A tyrosine flanked by a glutamate and a tryptophan stands out in the binding site of the target, a Streptomyces PqqD family chaperone of lasso peptide biosynthesis. It lies on a strand, in a site that also takes in loops and helices, and the binder is a 120-residue nanobody.

The target sequence is: MTPLMAEQVSVVETEYGMVLLDERTGEYWQLTPSASTIVARLRDGGGVEEAVVALTRAFDVNEETARRDTLALVERLVQLQVMTR

The starting nanobody is: EVQLVESGGGLVQPGGSLTLSCAASGSTSSINNMAWYRQAPGKKRELVAGINREGSPLYMDSVKGRFTISRDNAKNSVYLQMNSLRAEDTAVYYCAAGVWERWWVKLQYWGQGTLVTVSS

The two are predicted to dock like this:
Amino acid sequence: MTPLMAEQVSVVETEYGMVLLDERTGEYWQLTPSASTIVARLRDGGGVEEAVVALTRAFDVNEETARRDTLALVERLVQLQVMTR
Amino acid sequence: EVQLVESGGGLVQPGGSLTLSCAASGSTSSINNMAWYRQAPGKKRELVAGINREGSPLYMDSVKGRFTISRDNAKNSVYLQMNSLRAEDTAVYYCAAGVWERWWVKLQYWGQGTLVTVSS
Repeated sequence: MTPLMAEQVSVVETEYGMVLLDERTGEYWQLTPSASTIVARLRDGGGVEEAVVALTRAFDVNEETARRDTLALVERLVQLQVMTR
Repeated sequence: EVQLVESGGGLVQPGGSLTLSCAASGSTSSINNMAWYRQAPGKKRELVAGINREGSPLYMDSVKGRFTISRDNAKNSVYLQMNSLRAEDTAVYYCAAGVWERWWVKLQYWGQGTLVTVSS
């Protein structure tokens, strides 16, 4: 099951990181580096496992922690209607 | 725990300028990002500009080149210099401030707003 970015959400790359803008609500979020890594892979059409691999390569984190964090972030973004399943 | 108070709104002619100010008080050490939003009559509130603690700005395309956001961390204040104002800039302008959560900085605090009217 591959989550997708909601259609109204724009991704803005800034000099201080990735920002998600929900054009429906006007809310924006400046992501942490790890959240940016996860969202970048999912935005490009990848799945959770591709995000997990990206995390383990970019940060000092094991695969099981990376999977747990990725799934938690996806769940949170779905709750905020930033992503859909 | 954080209060935001905007000031500097008013009536101005097209092509004119205004400076908005927003002062934060209370538990201000937790504040990271600050931002300006605006809401025109009958429209949804929209982001105008944001600025992080280090002073790096973000502008929406509609205001880029005309508006400048800045902050003074010693005074816990953020400013919006608005130049080359147009009728479509007429709105109530809101100051917002955010803190870090697990995954992002989230804007949690909002001011009451200051009205900017651009009219000939």

Numbering runs sequentially along each chain and follows no antibody scheme. All structures and outcomes here come from computation, with no assay behind them.

At the start, the binder's L47 and L107 rest on that tyrosine, target Y28. The binder's CDR3 forms backbone hydrogen bonds with target Q30 and T32 and reaches the helices, while CDR2 lies by target Y16. Each trial applies one or more swaps to the incumbent, the best design so far, and only an improvement is carried forward.

The first trial makes the swap L58M in CDR2, where the leucine only grazes target V12, Y16 and V19. The variant is predicted to associate about as readily as the incumbent. Methionine settles against target Y28, apparently exchanging one modest hydrophobic contact for another.

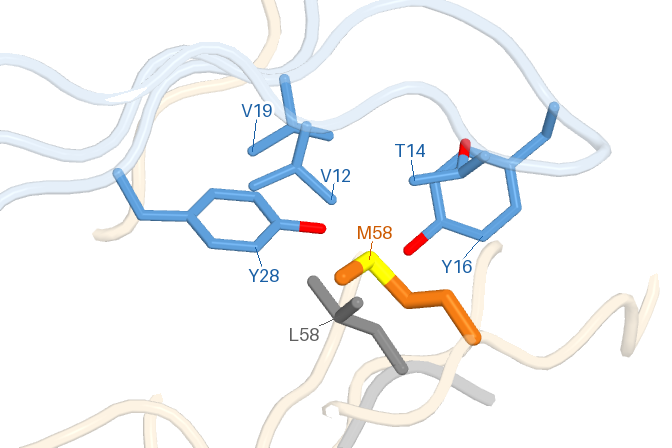
L58M near target V12, Y16, V19 and Y28, with the old side chain gray, the new one orange and target residues blue. The close-ups each come from a single predicted structure, whose polar contacts are dashed; some don't hold up in repeat predictions, and the text doesn't count them.

The binder is next altered by W103K. This CDR3 tryptophan lies against target A35, D69 and L73 and bonds, backbone to backbone, with target T32. The predicted grip is greatly loosened. No reliable pose emerges, so contacts cannot explain the loss, although a charged, flexible chain is plausibly a poor substitute for a broad ring.

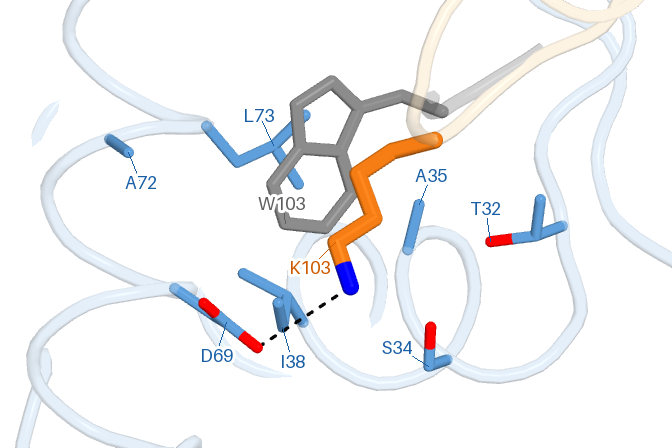
W103K with target T32, A35, D69 and L73.

W103H puts a smaller ring in place of the same tryptophan on the target's helices. The verdict is reduced predicted binding. Histidine keeps the backbone bond and the contact with target L73 but loses target A35 and D69. A new salt bridge from binder E101 to target R76 seems not to repay the lost packing.

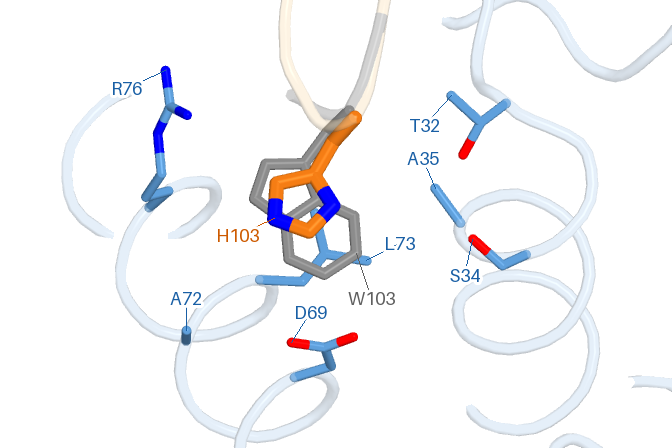
W103H with target T32, A35, L73 and R76.

Another trial pairs W103Y, again at the helices, with N33H in CDR1, where asparagine hydrogen-bonds to target Q30. This variant is expected to associate less readily than the incumbent. Histidine leans on target Y28 without the old bond, while tyrosine retains the backbone bond and meets target A72 and L73. Either swap could be responsible.

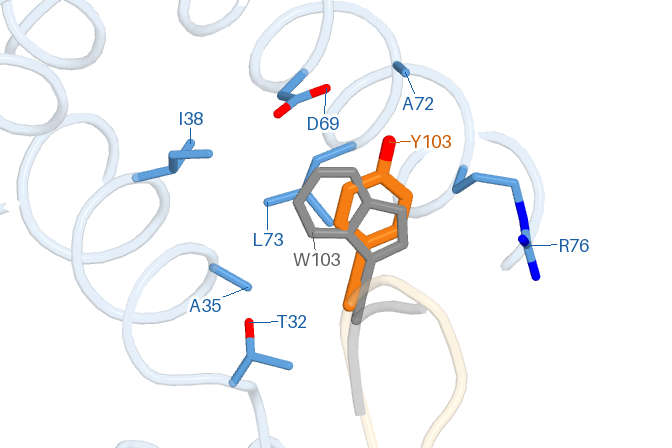
W103Y with target T32, A35, A72 and L73.

N33V and S56M together replace that asparagine, bonded to target Q30, and a CDR2 serine touching target E15 and Y16. The modelled grip stays much as it was. Valine contacts target Y28, and methionine keeps the serine's partners, so new packing may offset the missing hydrogen bond.

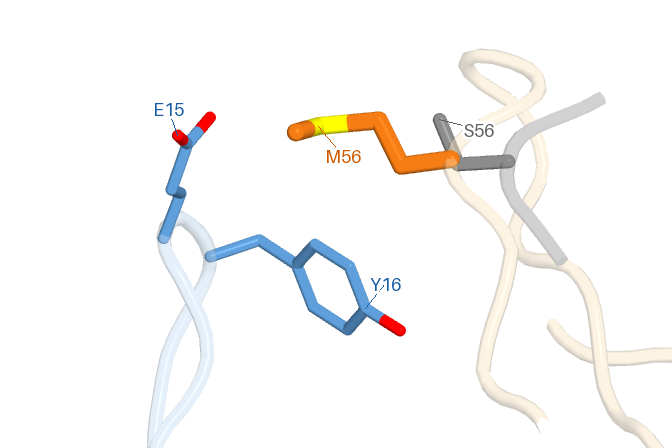
S56M beside target E15 and Y16.

P57T changes a CDR2 proline that has no lasting contact with the target. The computed verdict is essentially unchanged binding. Threonine merely brushes target Y16, probably too lightly to matter.

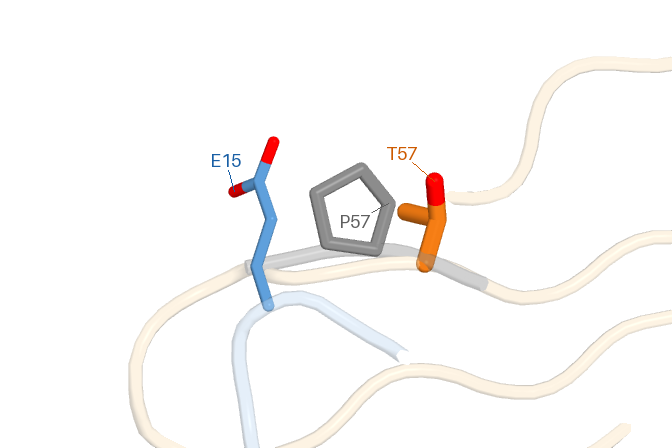
P57T near target E15.

W103P removes the large ring that covers target A35, D69 and L73. The variant is predicted to associate less readily than the incumbent. Proline preserves a backbone bond with target T32 but packs only against target A35, and binder R102 trades its salt bridge to target D69 for a backbone hydrogen bond to target R76. Taken together, the replacements suggest that the backbone bond is insufficient without tryptophan's broad surface.

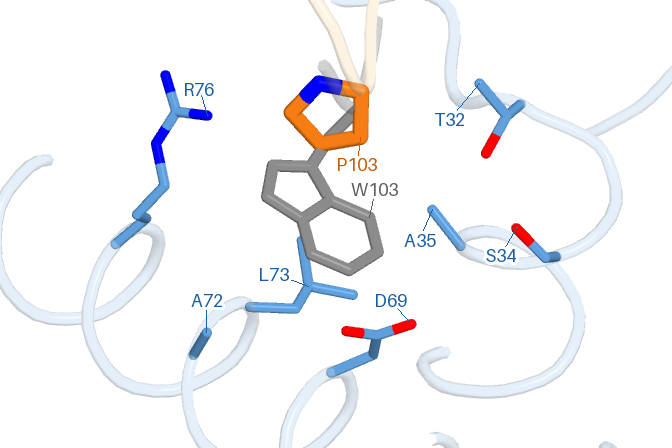
W103P with target T32, A35, D69 and R76.

G50S adds a small side chain in CDR2, where glycine scarcely reaches target Y28. The predicted grip tightens, and G50S joins the incumbent. Serine rests against that tyrosine, which also gains a hydrogen bond from binder N33. Binder K106 now meets target W29, while binder N52 eases away from target Y16. The serine probably fills a small gap beside the target's strand.

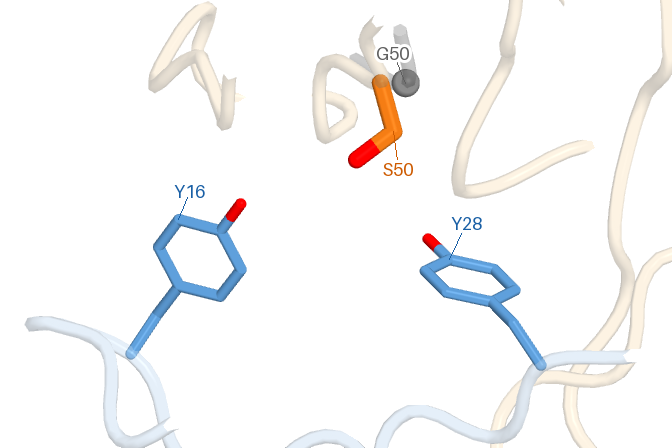
G50S with target Y16 and Y28.

N52T replaces the CDR2 asparagine that now only skims target Y16. The verdict is little change in predicted binding. Threonine finds no steady partner, although binder L58 gains contact with target V12, which suggests that position 52 contributes little in this design.

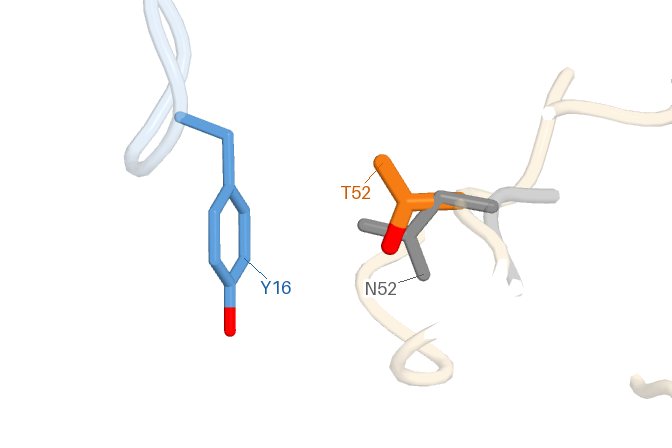
N52T near target Y16.

L58K places a charge where leucine lies against target V19. The variant is modelled as associating far less readily than the incumbent. Lysine hardly reaches target Y16, and the pose shifts. Binder N33 loses its hydrogen bonds to target Y28 and Q30, as does binder Y37 to the backbone of target G26. Binder R45 meets target Y28, and binder D61 gains a backbone hydrogen bond to target E15, bringing like charges close. The cost of burying lysine on a hydrophobic patch may drive the rearrangement.

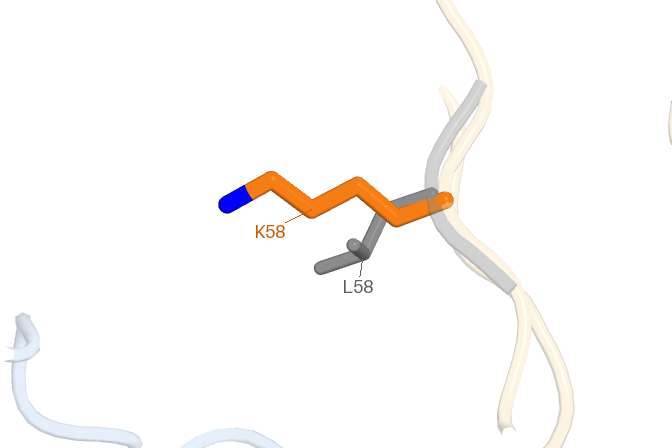
L58K, with the old binder laid onto the new pose and no target residue close enough to draw.

L58I exchanges the same leucine on target V19 for its isomer. The computed grip is loosened. Isoleucine touches target T14 as well as V19, so the contacts offer no clear explanation. Since methionine is tolerated in the starting design, branching close to the backbone may fit poorly here.

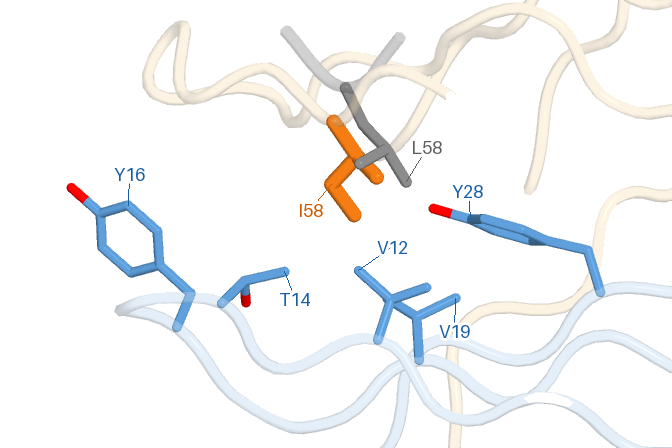
L58I with target V12, T14 and V19.

W104Y alters the CDR3 tryptophan lodged among target W29, L31, L73, R76, L77 and L80. The verdict is improved predicted binding, and the swap is kept. Tyrosine gives up target L73 and L77 but holds the rest and hydrogen-bonds to target R76, which also forms a salt bridge with binder E101. Binder W100 gains target L31 and binder N52 regains target Y16, while binder K106 leaves target W29. A ring with a polar tip appears to suit this hydrophobic pocket edged by arginine.

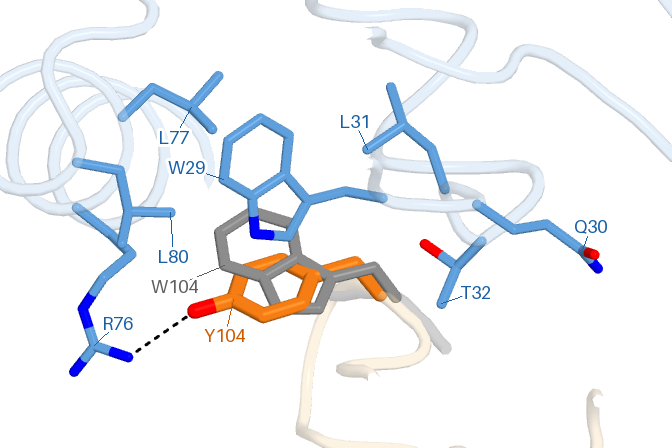
W104Y among target W29, L31, R76 and L80.

E101Q and Y104D then replace both the glutamate paired with target R76 and the tyrosine bonded to it within the pocket. The variant is expected to associate far less readily than the incumbent. It has no dependable pose from which to read contacts. Losing the ring, placing a carboxylate among leucines and removing the salt bridge could all contribute, and the trial cannot separate them.

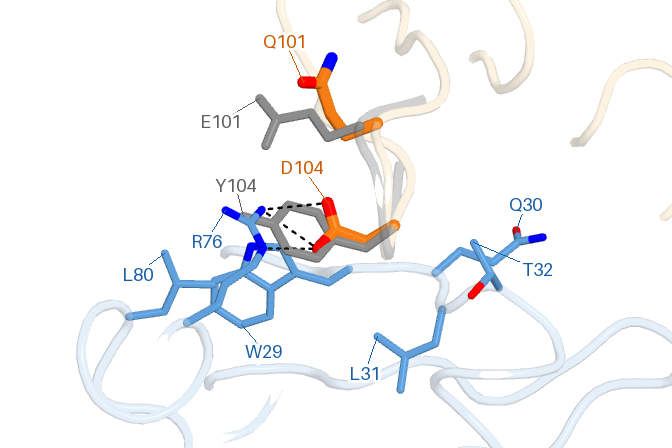
Y104D and E101Q with target W29, L31, R76 and L80.

The binder is altered by N33V and S56Y, where asparagine hydrogen-bonds to target Y28 and Q30 and serine touches target Y16. Its predicted grip is tightened, and both swaps enter the incumbent. Valine packs against the asparagine's former partners, and tyrosine against target Y16. Binder L47 and K106 pick up target Y28 and W29 respectively, while binder E101 loses its salt bridge and binder V105 its packing on target Q30. Broader nonpolar contact is a plausible cause. The earlier pairing of N33V with S56M is neutral, but its background differs, so neither swap can take sole credit.

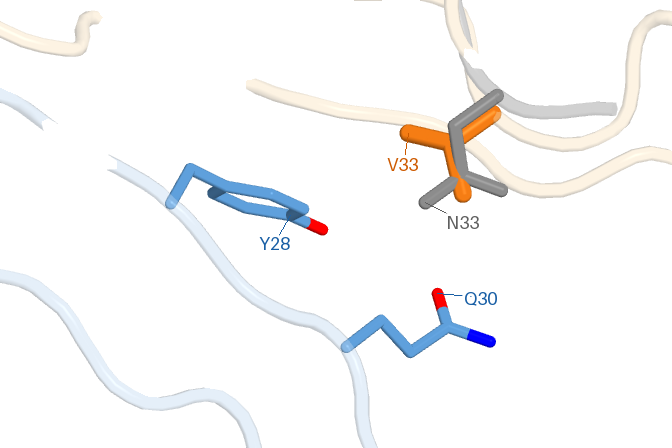
N33V beside target Y28 and Q30.

P57I revisits the CDR2 proline, still without a steady partner on the target. The variant is predicted to associate about as readily as the incumbent. Isoleucine finds no partner either, consistent with a position outside the working interface.

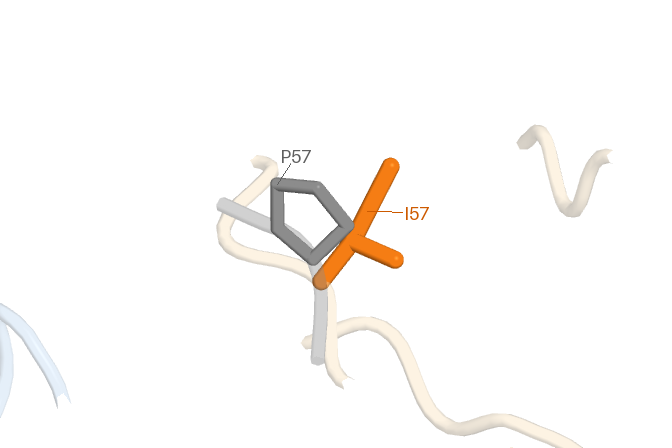
P57I, with no target residue close enough to draw.

Y104M replaces the tyrosine that sits among target W29, L31 and L80 and bonds to target R76. The modelled grip slackens sharply. Methionine keeps the hydrophobic partners but loses the arginine, which now lies near the like charge of binder K106, although its salt bridge with binder E101 returns. Hydrophobicity alone seems insufficient, since tryptophan and tyrosine both offer a flat ring that also engages the arginine.

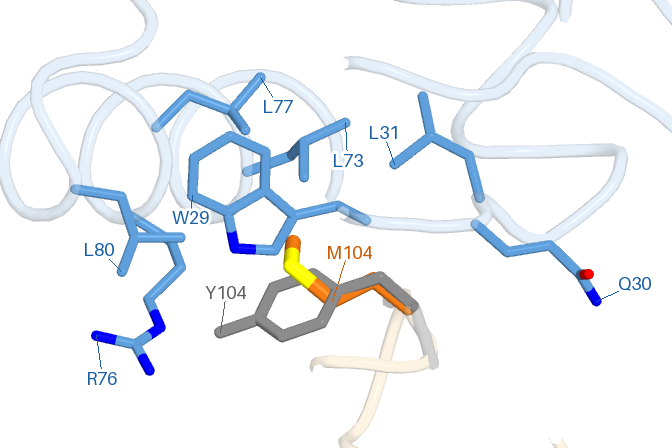
Y104M among target W29, L31, R76 and L80.

S50I enlarges the serine that both touches and hydrogen-bonds to target Y28 in the incumbent. The computed verdict is reduced binding. Isoleucine contacts that ring without the bond, and binder V33 and L47 lose their hold on it, while binder L58 leaves target V19. In return, binder K44 bonds to the backbone of target R24 and binder V105 packs against target Q30. The extra bulk probably crowds a space better suited to a small hydroxyl-bearing residue.

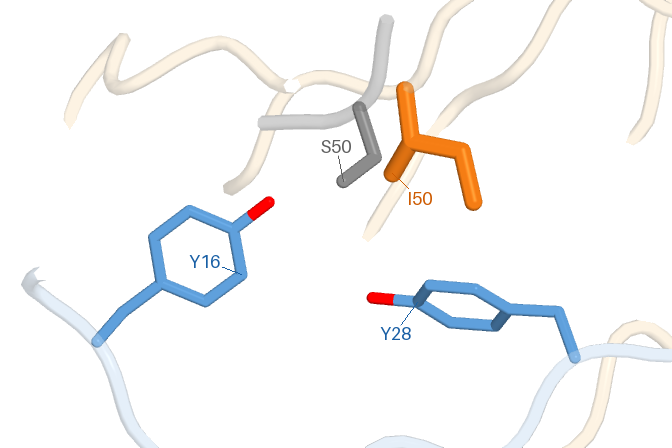
S50I with target Y16 and Y28.

V105N changes the CDR3 valine whose backbone pairs with that of target Q30. The variant is predicted to associate far less readily than the incumbent. The backbone bond survives, binder Y56 gains target E15, and binder L58 loses target V19, changes that hardly explain so large an effect. Asparagine may be less able than a β-branched residue to hold the extended shape needed for strand pairing.

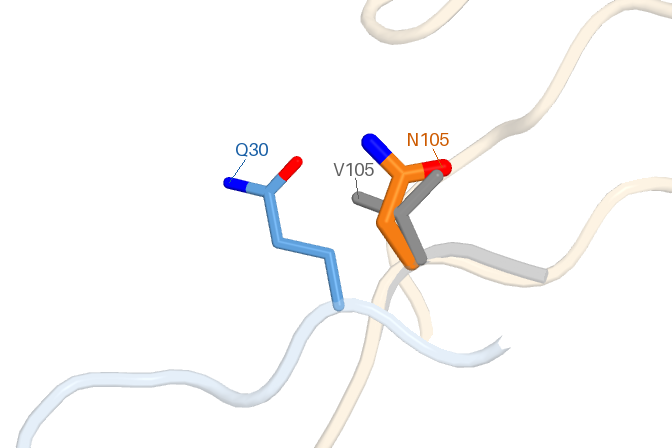
V105N beside target Q30.

V105T gives the same valine, paired with target Q30, a hydroxyl in place of a methyl group. The predicted grip is tightened, and the swap is retained. The backbone bond persists, and no new contact accounts for the gain. Threonine may preserve the β-branched shape while better suiting the polar surroundings of the target's glutamine.

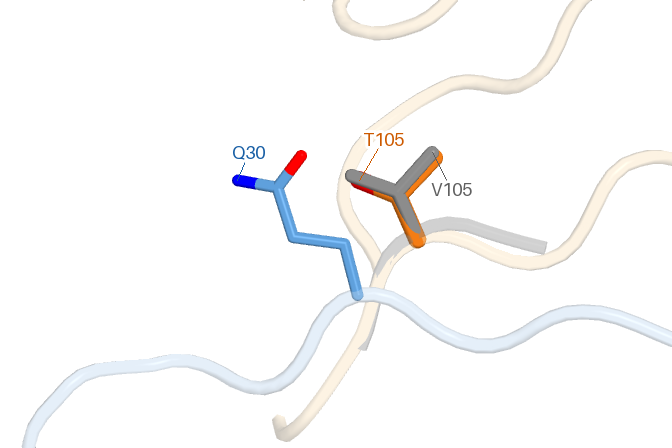
V105T beside target Q30.

The best design overall carries N33V, G50S, S56Y, W104Y and V105T. It is predicted to bind far better than the starting nanobody, and its interface is modelled with confidence.

Its sequence is: EVQLVESGGGLVQPGGSLTLSCAASGSTSSINVMAWYRQAPGKKRELVASINREGYPLYMDSVKGRFTISRDNAKNSVYLQMNSLRAEDTAVYYCAAGVWERWYTKLQYWGQGTLVTVSS

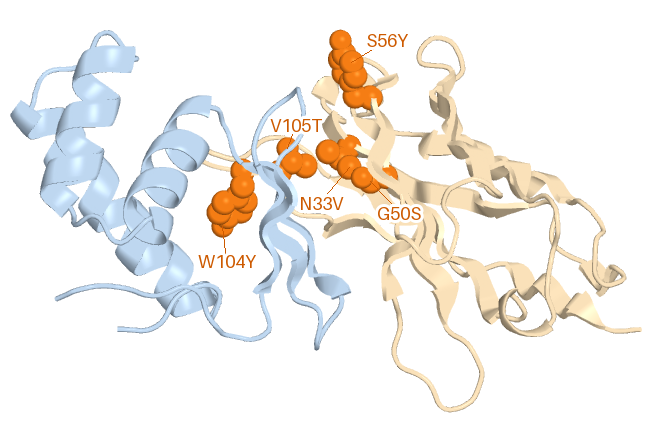
The whole final complex, with the target pale blue, the binder pale orange and the side chains that differ from the start as orange spheres.

For this target, the predictions favor a CDR3 that pairs its backbone with target Q30 and T32 and sets aromatic rings against the helices. Binder position 103 does best with tryptophan, which in the final design spans target A35, A72, L73 and R76, next to the salt bridge from binder R102 to target D69. Binder position 104 prefers tyrosine, which combines pocket packing with a bond to target R76, and position 105 prefers a β-branched residue, especially threonine.

Around target Y28, the predictions favor a small, polar serine at binder position 50, with leucine at 58 covering target V12 and V19. Valine at binder position 33 and tyrosine at 56 are supported as a pair, whereas the swaps tried at 52 and 57 make little difference. The changes they disfavor in the binder are replacing W103, removing the ring at 104, and introducing asparagine at 105, a bulky residue at 50, or lysine or isoleucine at 58.